# Side-chain swaps in an antibody Fv against a Campylobacterales DUF4258 protein

The target, a DUF4258 domain-containing protein (possibly one domain of it): MKYKLTGHAIDVMTSRGITIEWIERAVESPSFHTSISDFEEHFFKTIEEVSNWCLKVVVNPTSMKIVTAYFDRNMRKKGCKDEN

The starting Fv: VH: EVQLQESGPSLVKPSQTLSLTCSVTGDSDGSFPWSWIRKFPGNKLEYMGYIIAIGIAFYHPSLKSRISITRDTSKNQHYLQLSSVTTEDTATYYCANAMISYWGEGTLVTVSA VL: DIVLTQSPATLSVTPGDSVSLSCRASQSISYGLHWYQQKSHESPRLLIKYDFTRYSGIPSRFSGSGSGTDFTLSINSVETEDFGMYFCQQIYTYPRTFGGGTKLEIK

The site comprised a helical stretch from I10 to E24, including a loop through G17, together with nearby L5, E49, V50, W53 and F71. Numbering is sequential along each chain. Antibody residues carry VH or VL, and the others belong to the target.

The structures and every effect on binding came from prediction, with nothing measured. Each mutant was compared with the template, meaning the best design up to that point.

## The light-chain loops

The first mutant combined S to P at VH position 31, Y to I at VL 92 and Y to H at VL 94. VL Y92 had lain against I20, E21 and E24, hydrogen bonding to E24 and through its backbone to I20 and E21. VH S31 had grazed S15, and VL Y94 had skimmed T19, W22 and E49. Predicted affinity decreased sharply. No reliable pose emerged, so losing the well-connected VL Y92 was only a plausible cause.

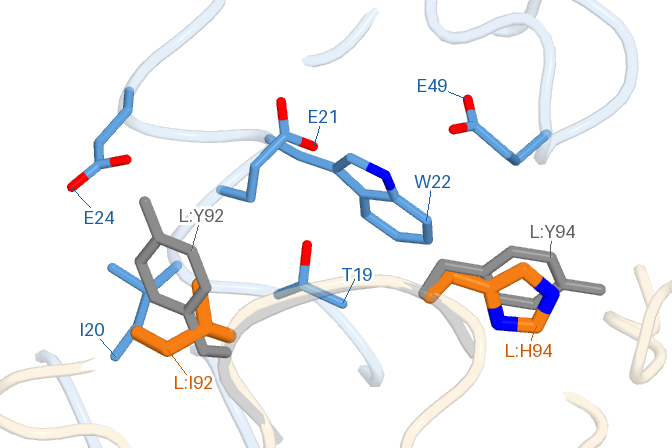
VL Y92I and Y94H near I20, E21, W22 and E24, with old side chains gray, new ones orange and target residues blue. Each close-up shows one of several predicted models, with close polar atoms joined by dashes; the text counts only contacts that most of the models share.

Swapping Y to F at both VL 92 and VL 94 removed just the hydroxyls from those same tyrosines. This scored below the template. VL F92 lay against I10 without the old hydrogen bonds, and VL F94 made no lasting contact. A hydroxyl may have helped seat the loop beside acidic E24.

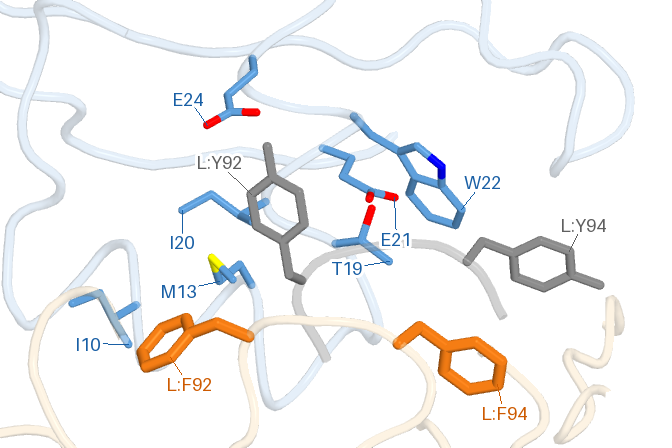
VL Y92F and Y94F with I10, I20, E21 and E24.

Next came three VL swaps: G to V at 32, Y to L at 50 and R to Y at 96. VL Y50 had covered I10 and D11 and hydrogen bonded to D11 and T14, while VL G32 had brushed I20 and VL R96 had brushed T14 and G17. The modelled interaction got weaker. VL V32 reached I20 and VL Y96 reached T19, but VL L50 kept only I10. The added packing probably could not repay hydrogen bonds that leucine's side chain cannot make.

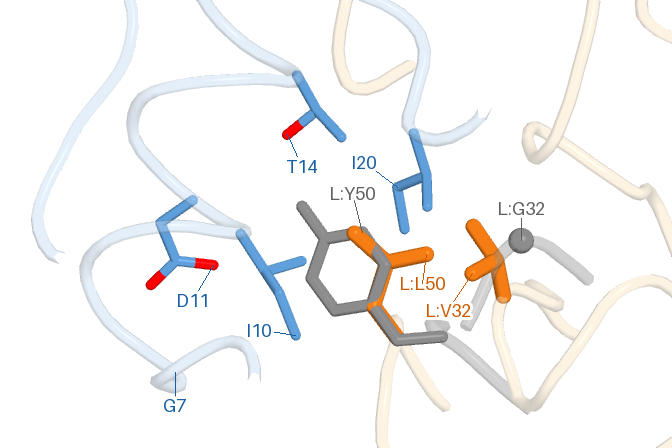
VL Y50L and G32V with I10, D11, T14 and I20.

## CDR-H2 and the neighboring loops

Another mutant carried S to D at VH 31, I to F at VH 52 and R to D at VL 96. VH I52 had rested on F71, and the other two had been marginal contacts. The result was a predicted gain, and this became the template. VH F52 spanned G17, W22, V50 and F71, while neither aspartate held a steady contact. Fuller coverage of that hydrophobic patch was a reasonable explanation, though the swaps were not separated.

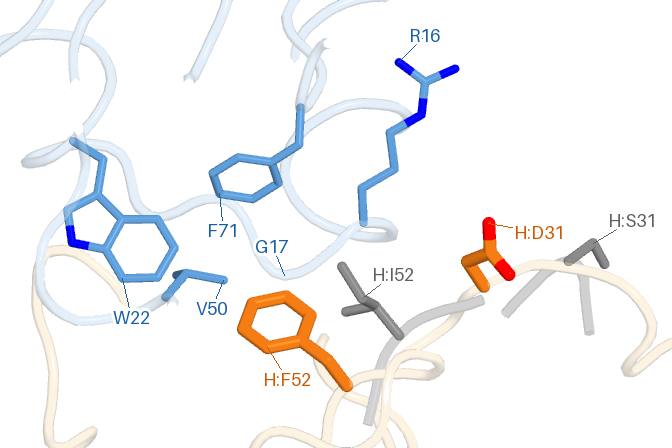
VH I52F and S31D with G17, W22, V50 and F71.

F to L at VH position 32 replaced a ring resting on S15. Predicted affinity hardly moved, and the template stayed. Leucine touched S15 too, suggesting that this contact needed no aromatic ring.

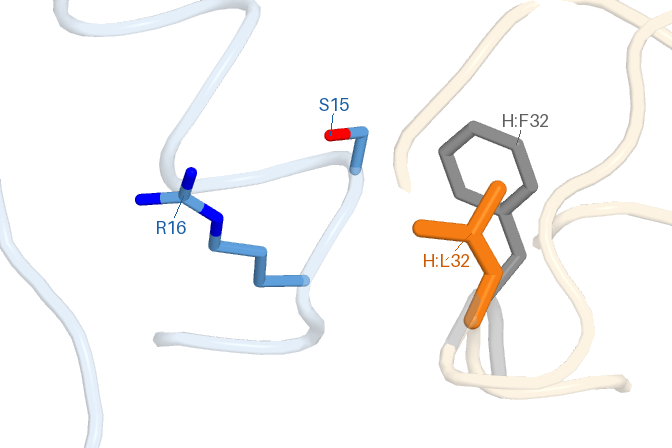
VH F32L beside S15 and R16.

F to L at VH 58 was paired with S to R at VL 30. VH F58 had contacted W22, E49 and V50, whereas VL S30 had hardly reached I20 and E24. The pair was expected to enhance affinity and was carried forward. VH L58 kept W22 and E49, VL R30 formed a salt bridge with E24, and VL Y31 picked up I20. The charge pairing may have helped, but it was not tested alone.

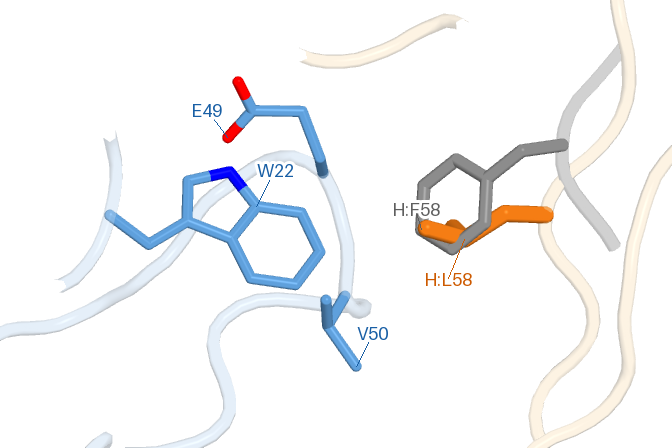
VH F58L with W22, E49 and V50.

Three VH swaps followed: Y to F at 50, F to L at 52 and L to I at 58. VH Y50 had hydrogen bonded to the G17 backbone, VH F52 had covered the hydrophobic patch, and VH L58 had met W22 and E49. The mutant scored level with the template and was not kept. VH F50 lost the hydrogen bond, VH L52 retained G17 and V50, VH I58 shifted to V50, and VH I54 gained F71. This surface apparently tolerated several nonpolar arrangements.

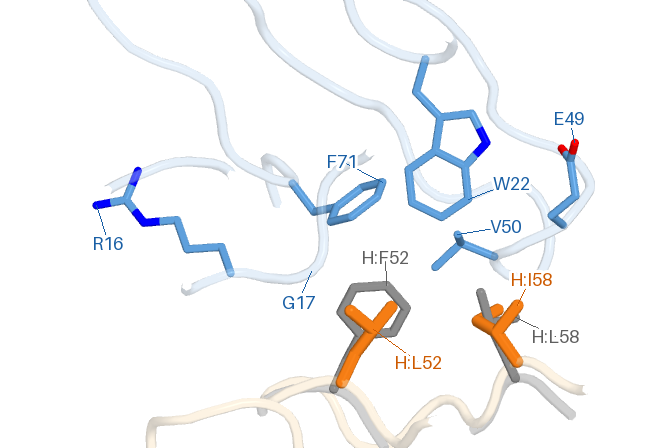
VH F52L and L58I with G17, W22, E49, V50 and F71.

## Across the VH and VL contact surface

P to R at VL position 95 changed a residue with no stable target contact. Predicted affinity increased, making this the template. The arginine made no steady contact either. Elsewhere, VL Y31 gained a hydrogen bond to the L5 backbone and VL Y94 settled on W22, while the VL R30 salt bridge, the contact of VL I91 with T14 and the backbone bond from VL Y92 to I20 disappeared. Removing proline may have let CDR-L3 readjust, but the contacts gave no clear explanation.

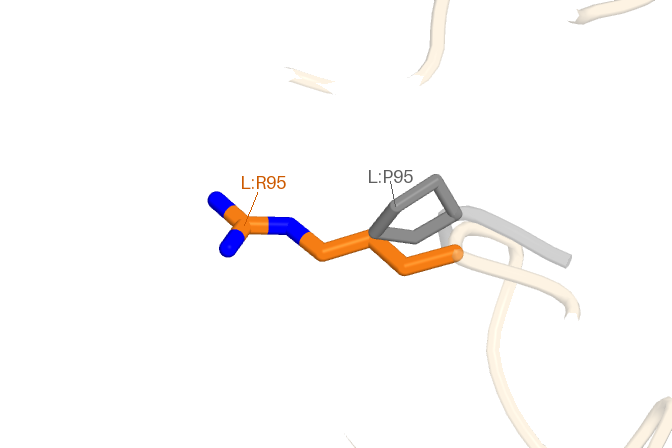
VL P95R, with no target residue close enough to draw.

The next mutant had L to R at VH 58, Y to K at VL 50 and Y to S at VL 94. VH L58 and VL Y94 had both touched W22 and E49, and VL Y50 had engaged I10, D11 and T14. A large predicted loss followed. VL K50 made a salt bridge with D11 and a hydrogen bond to the G7 backbone, and VH R58 bonded to the E49 backbone. However, VL K50 missed T14 and VL S94 merely grazed T19. New polar links seemed a poor substitute for the two rings.

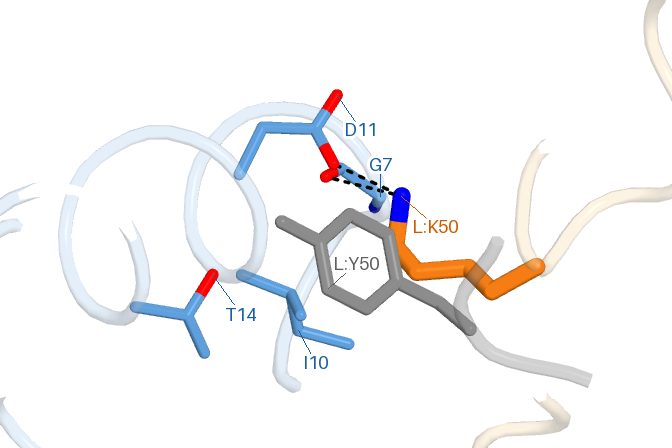
VL Y50K with G7, I10, D11 and T14.

I to V at VH 56 came with Y to E at VL 31 and K to W at VL 49. VH I56 had contacted V50 and W53. VL Y31 had lain across L5, I10 and I20, and VL K49 had formed a salt bridge with D11. This scored far below the template. VH V56 lost W53, VL E31 made only glancing contacts, and VL W49 leaned on T14. With VL Y50 also letting go of D11, the likely costs were an abandoned carboxylate and exposed hydrophobic surface.

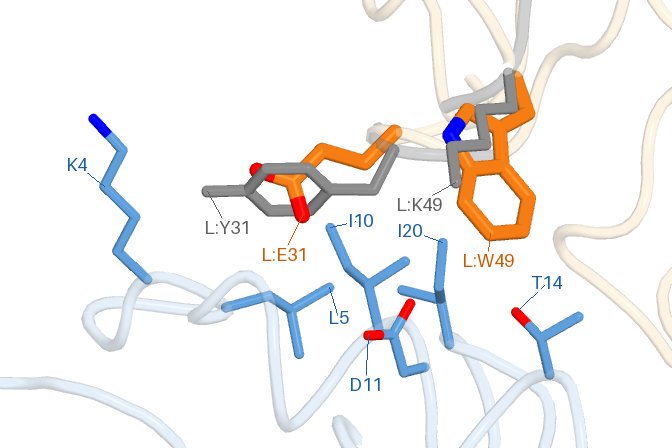
VL Y31E and K49W with L5, I10, D11, T14 and I20.

In VH, F to P at 32, F to D at 52 and A to T at 98 were combined. VH F32 and VH A98 had touched S15, and VH F52 had occupied the patch by W22. The modelled interaction got much weaker, with no dependable pose. Burying an aspartate there could have been costly, as could the proline's backbone constraint.

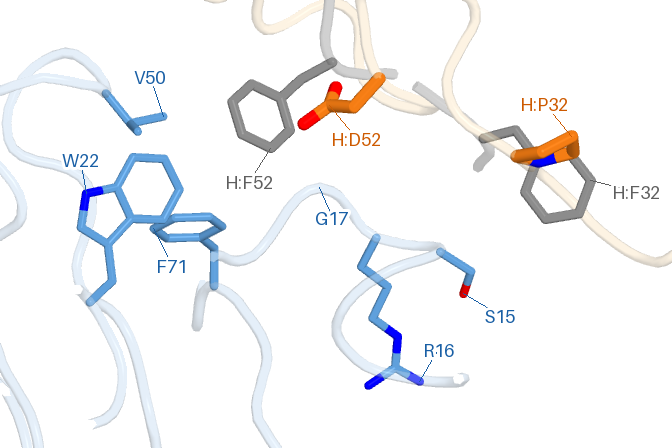
VH F52D and F32P laid onto the template's pose, with S15, G17, W22, V50 and F71.

A to P at VH 98 and Y to D at VL 31 replaced residues sitting on S15 and on L5, I10 and I20, respectively. These swaps were expected to reduce affinity. Neither new residue held a contact, and VL Y50 lost T14. Like glutamate earlier, aspartate probably suited the nonpolar surface under VL 31 poorly.

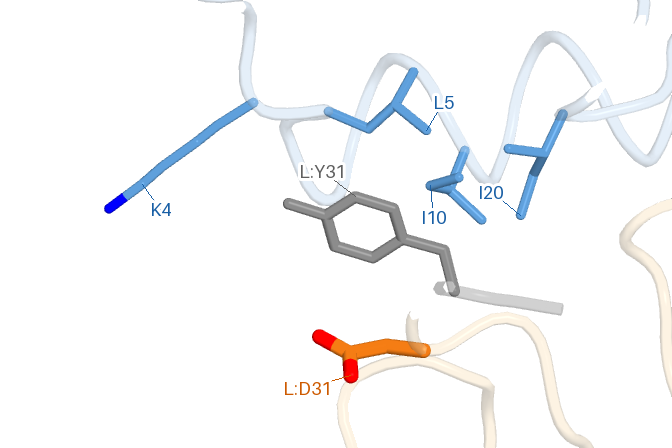
VL Y31D with L5, I10 and I20.

Then came F to Y at VH 32, F to R at VH 52 and Y to I at VL 94, whose original rings had met S15, the hydrophobic patch, and W22 with E49, respectively. Predicted affinity fell steeply. VH R52 hydrogen bonded to the G17 backbone but gave up the packing. VH Y32 only skimmed S15 and R16, and VL I94 touched T19 and W22. Together with the aspartate mutant, this suggested that VH 52 disfavored either charge.

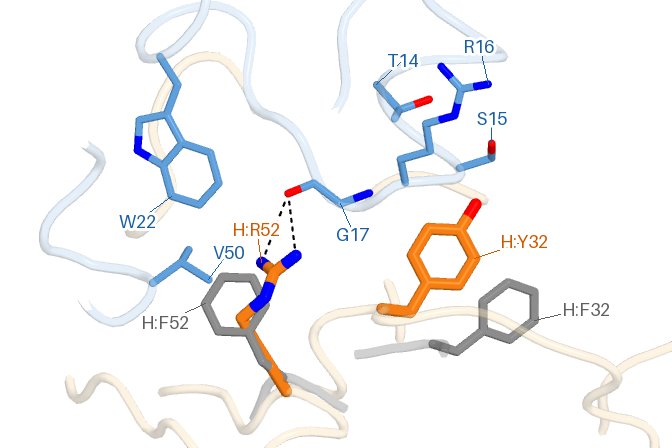
VH F52R and F32Y with S15, G17, W22 and V50, the template laid onto the mutant's pose.

## The edges of the site

F to I at VH 52, restoring the starting residue on the hydrophobic patch, accompanied I to L at VH 54, which had touched W53. Predicted affinity was essentially unchanged, so the template stood. VH I52 made only light contacts, but VH L54 reached both W53 and F71, perhaps compensating.

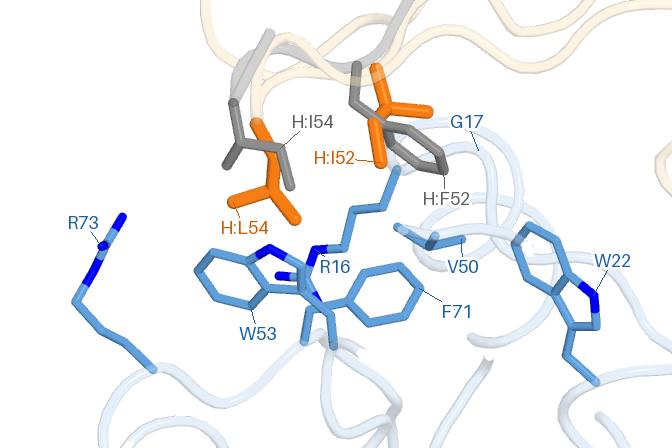
VH F52I and I54L with G17, V50, W53 and F71.

T to I at VL position 53 altered a residue with no persistent contact. It brought neither a predicted gain nor a loss and was not kept. The isoleucine just brushed G7, probably too peripheral to matter.

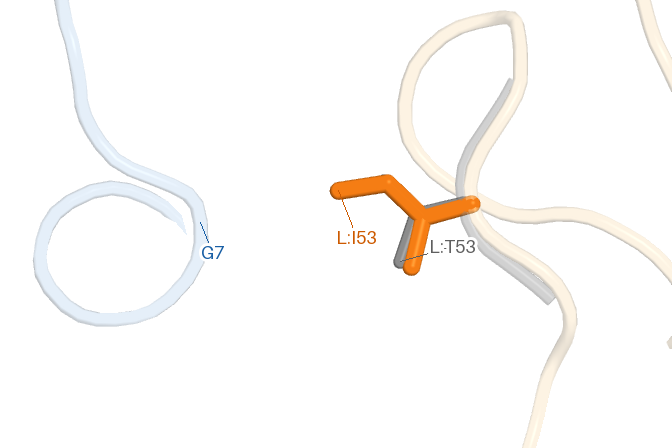
VL T53I near G7.

I to E at VH 54 was combined with Y to H at VL 92 and Y to T at VL 94. VH I54 had rested on W53, VL Y92 on I20, E21 and E24, and VL Y94 on W22 and E49. The predicted loss was large. VL H92 kept the hydrogen bonds to E21 and E24, but VL T94 left W22, VH E54 put a charge against W53, and VL Y50 lost T14. Preserving the polar links at VL 92 was apparently not enough.

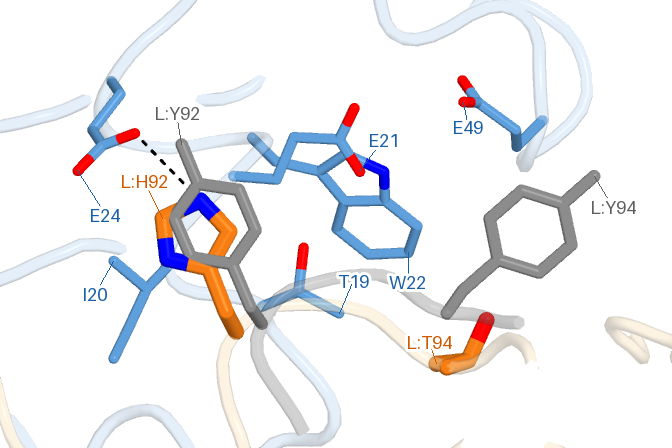
VL Y92H and Y94T with I20, E21, W22, E24 and E49.

## What the target wanted from a binder

The best design was the template established by the VL 95 swap: VH: EVQLQESGPSLVKPSQTLSLTCSVTGDSDGDFPWSWIRKFPGNKLEYMGYIFAIGIALYHPSLKSRISITRDTSKNQHYLQLSSVTTEDTATYYCANAMISYWGEGTLVTVSA VL: DIVLTQSPATLSVTPGDSVSLSCRASQSIRYGLHWYQQKSHESPRLLIKYDFTRYSGIPSRFSGSGSGTDFTLSINSVETEDFGMYFCQQIYTYRDTFGGGTKLEIK

It carried VH D31, F52 and L58 with VL R30, R95 and D96, and scored far above the start with a confidently modelled interface.

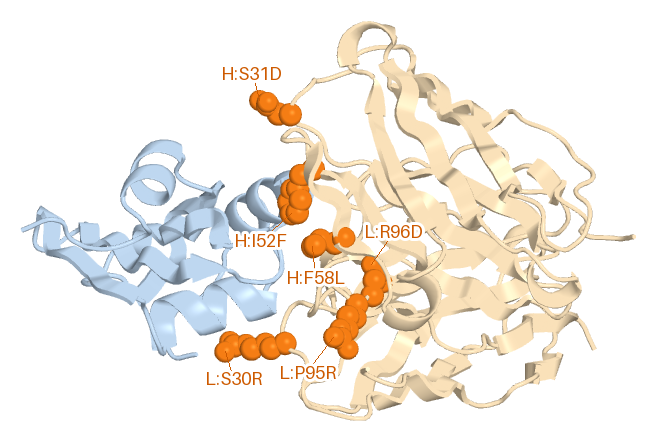
The final complex, with the target pale blue, the Fv pale orange and side chains differing from the start as orange spheres.

The predictions favored tyrosines that combined packing with hydrogen bonding: VL Y31 at L5 and I10, VL Y50 at D11 and T14, and VL Y92 along I20 to E24. They also favored keeping VL Y94 against W22 and VL K49 opposite D11. VH 52, 54, 56 and 58 suited nonpolar side chains over W22, V50, W53 and F71, with some freedom of shape. Arginine was preferred to proline at VL 95 despite making no steady contact.

The changes to avoid were charges at VH 52 or 54, acids at VL 31, and trading those light-chain rings for smaller or charged side chains, even where a new salt bridge formed. Most of these came in combined swaps, so their individual costs remained inferences.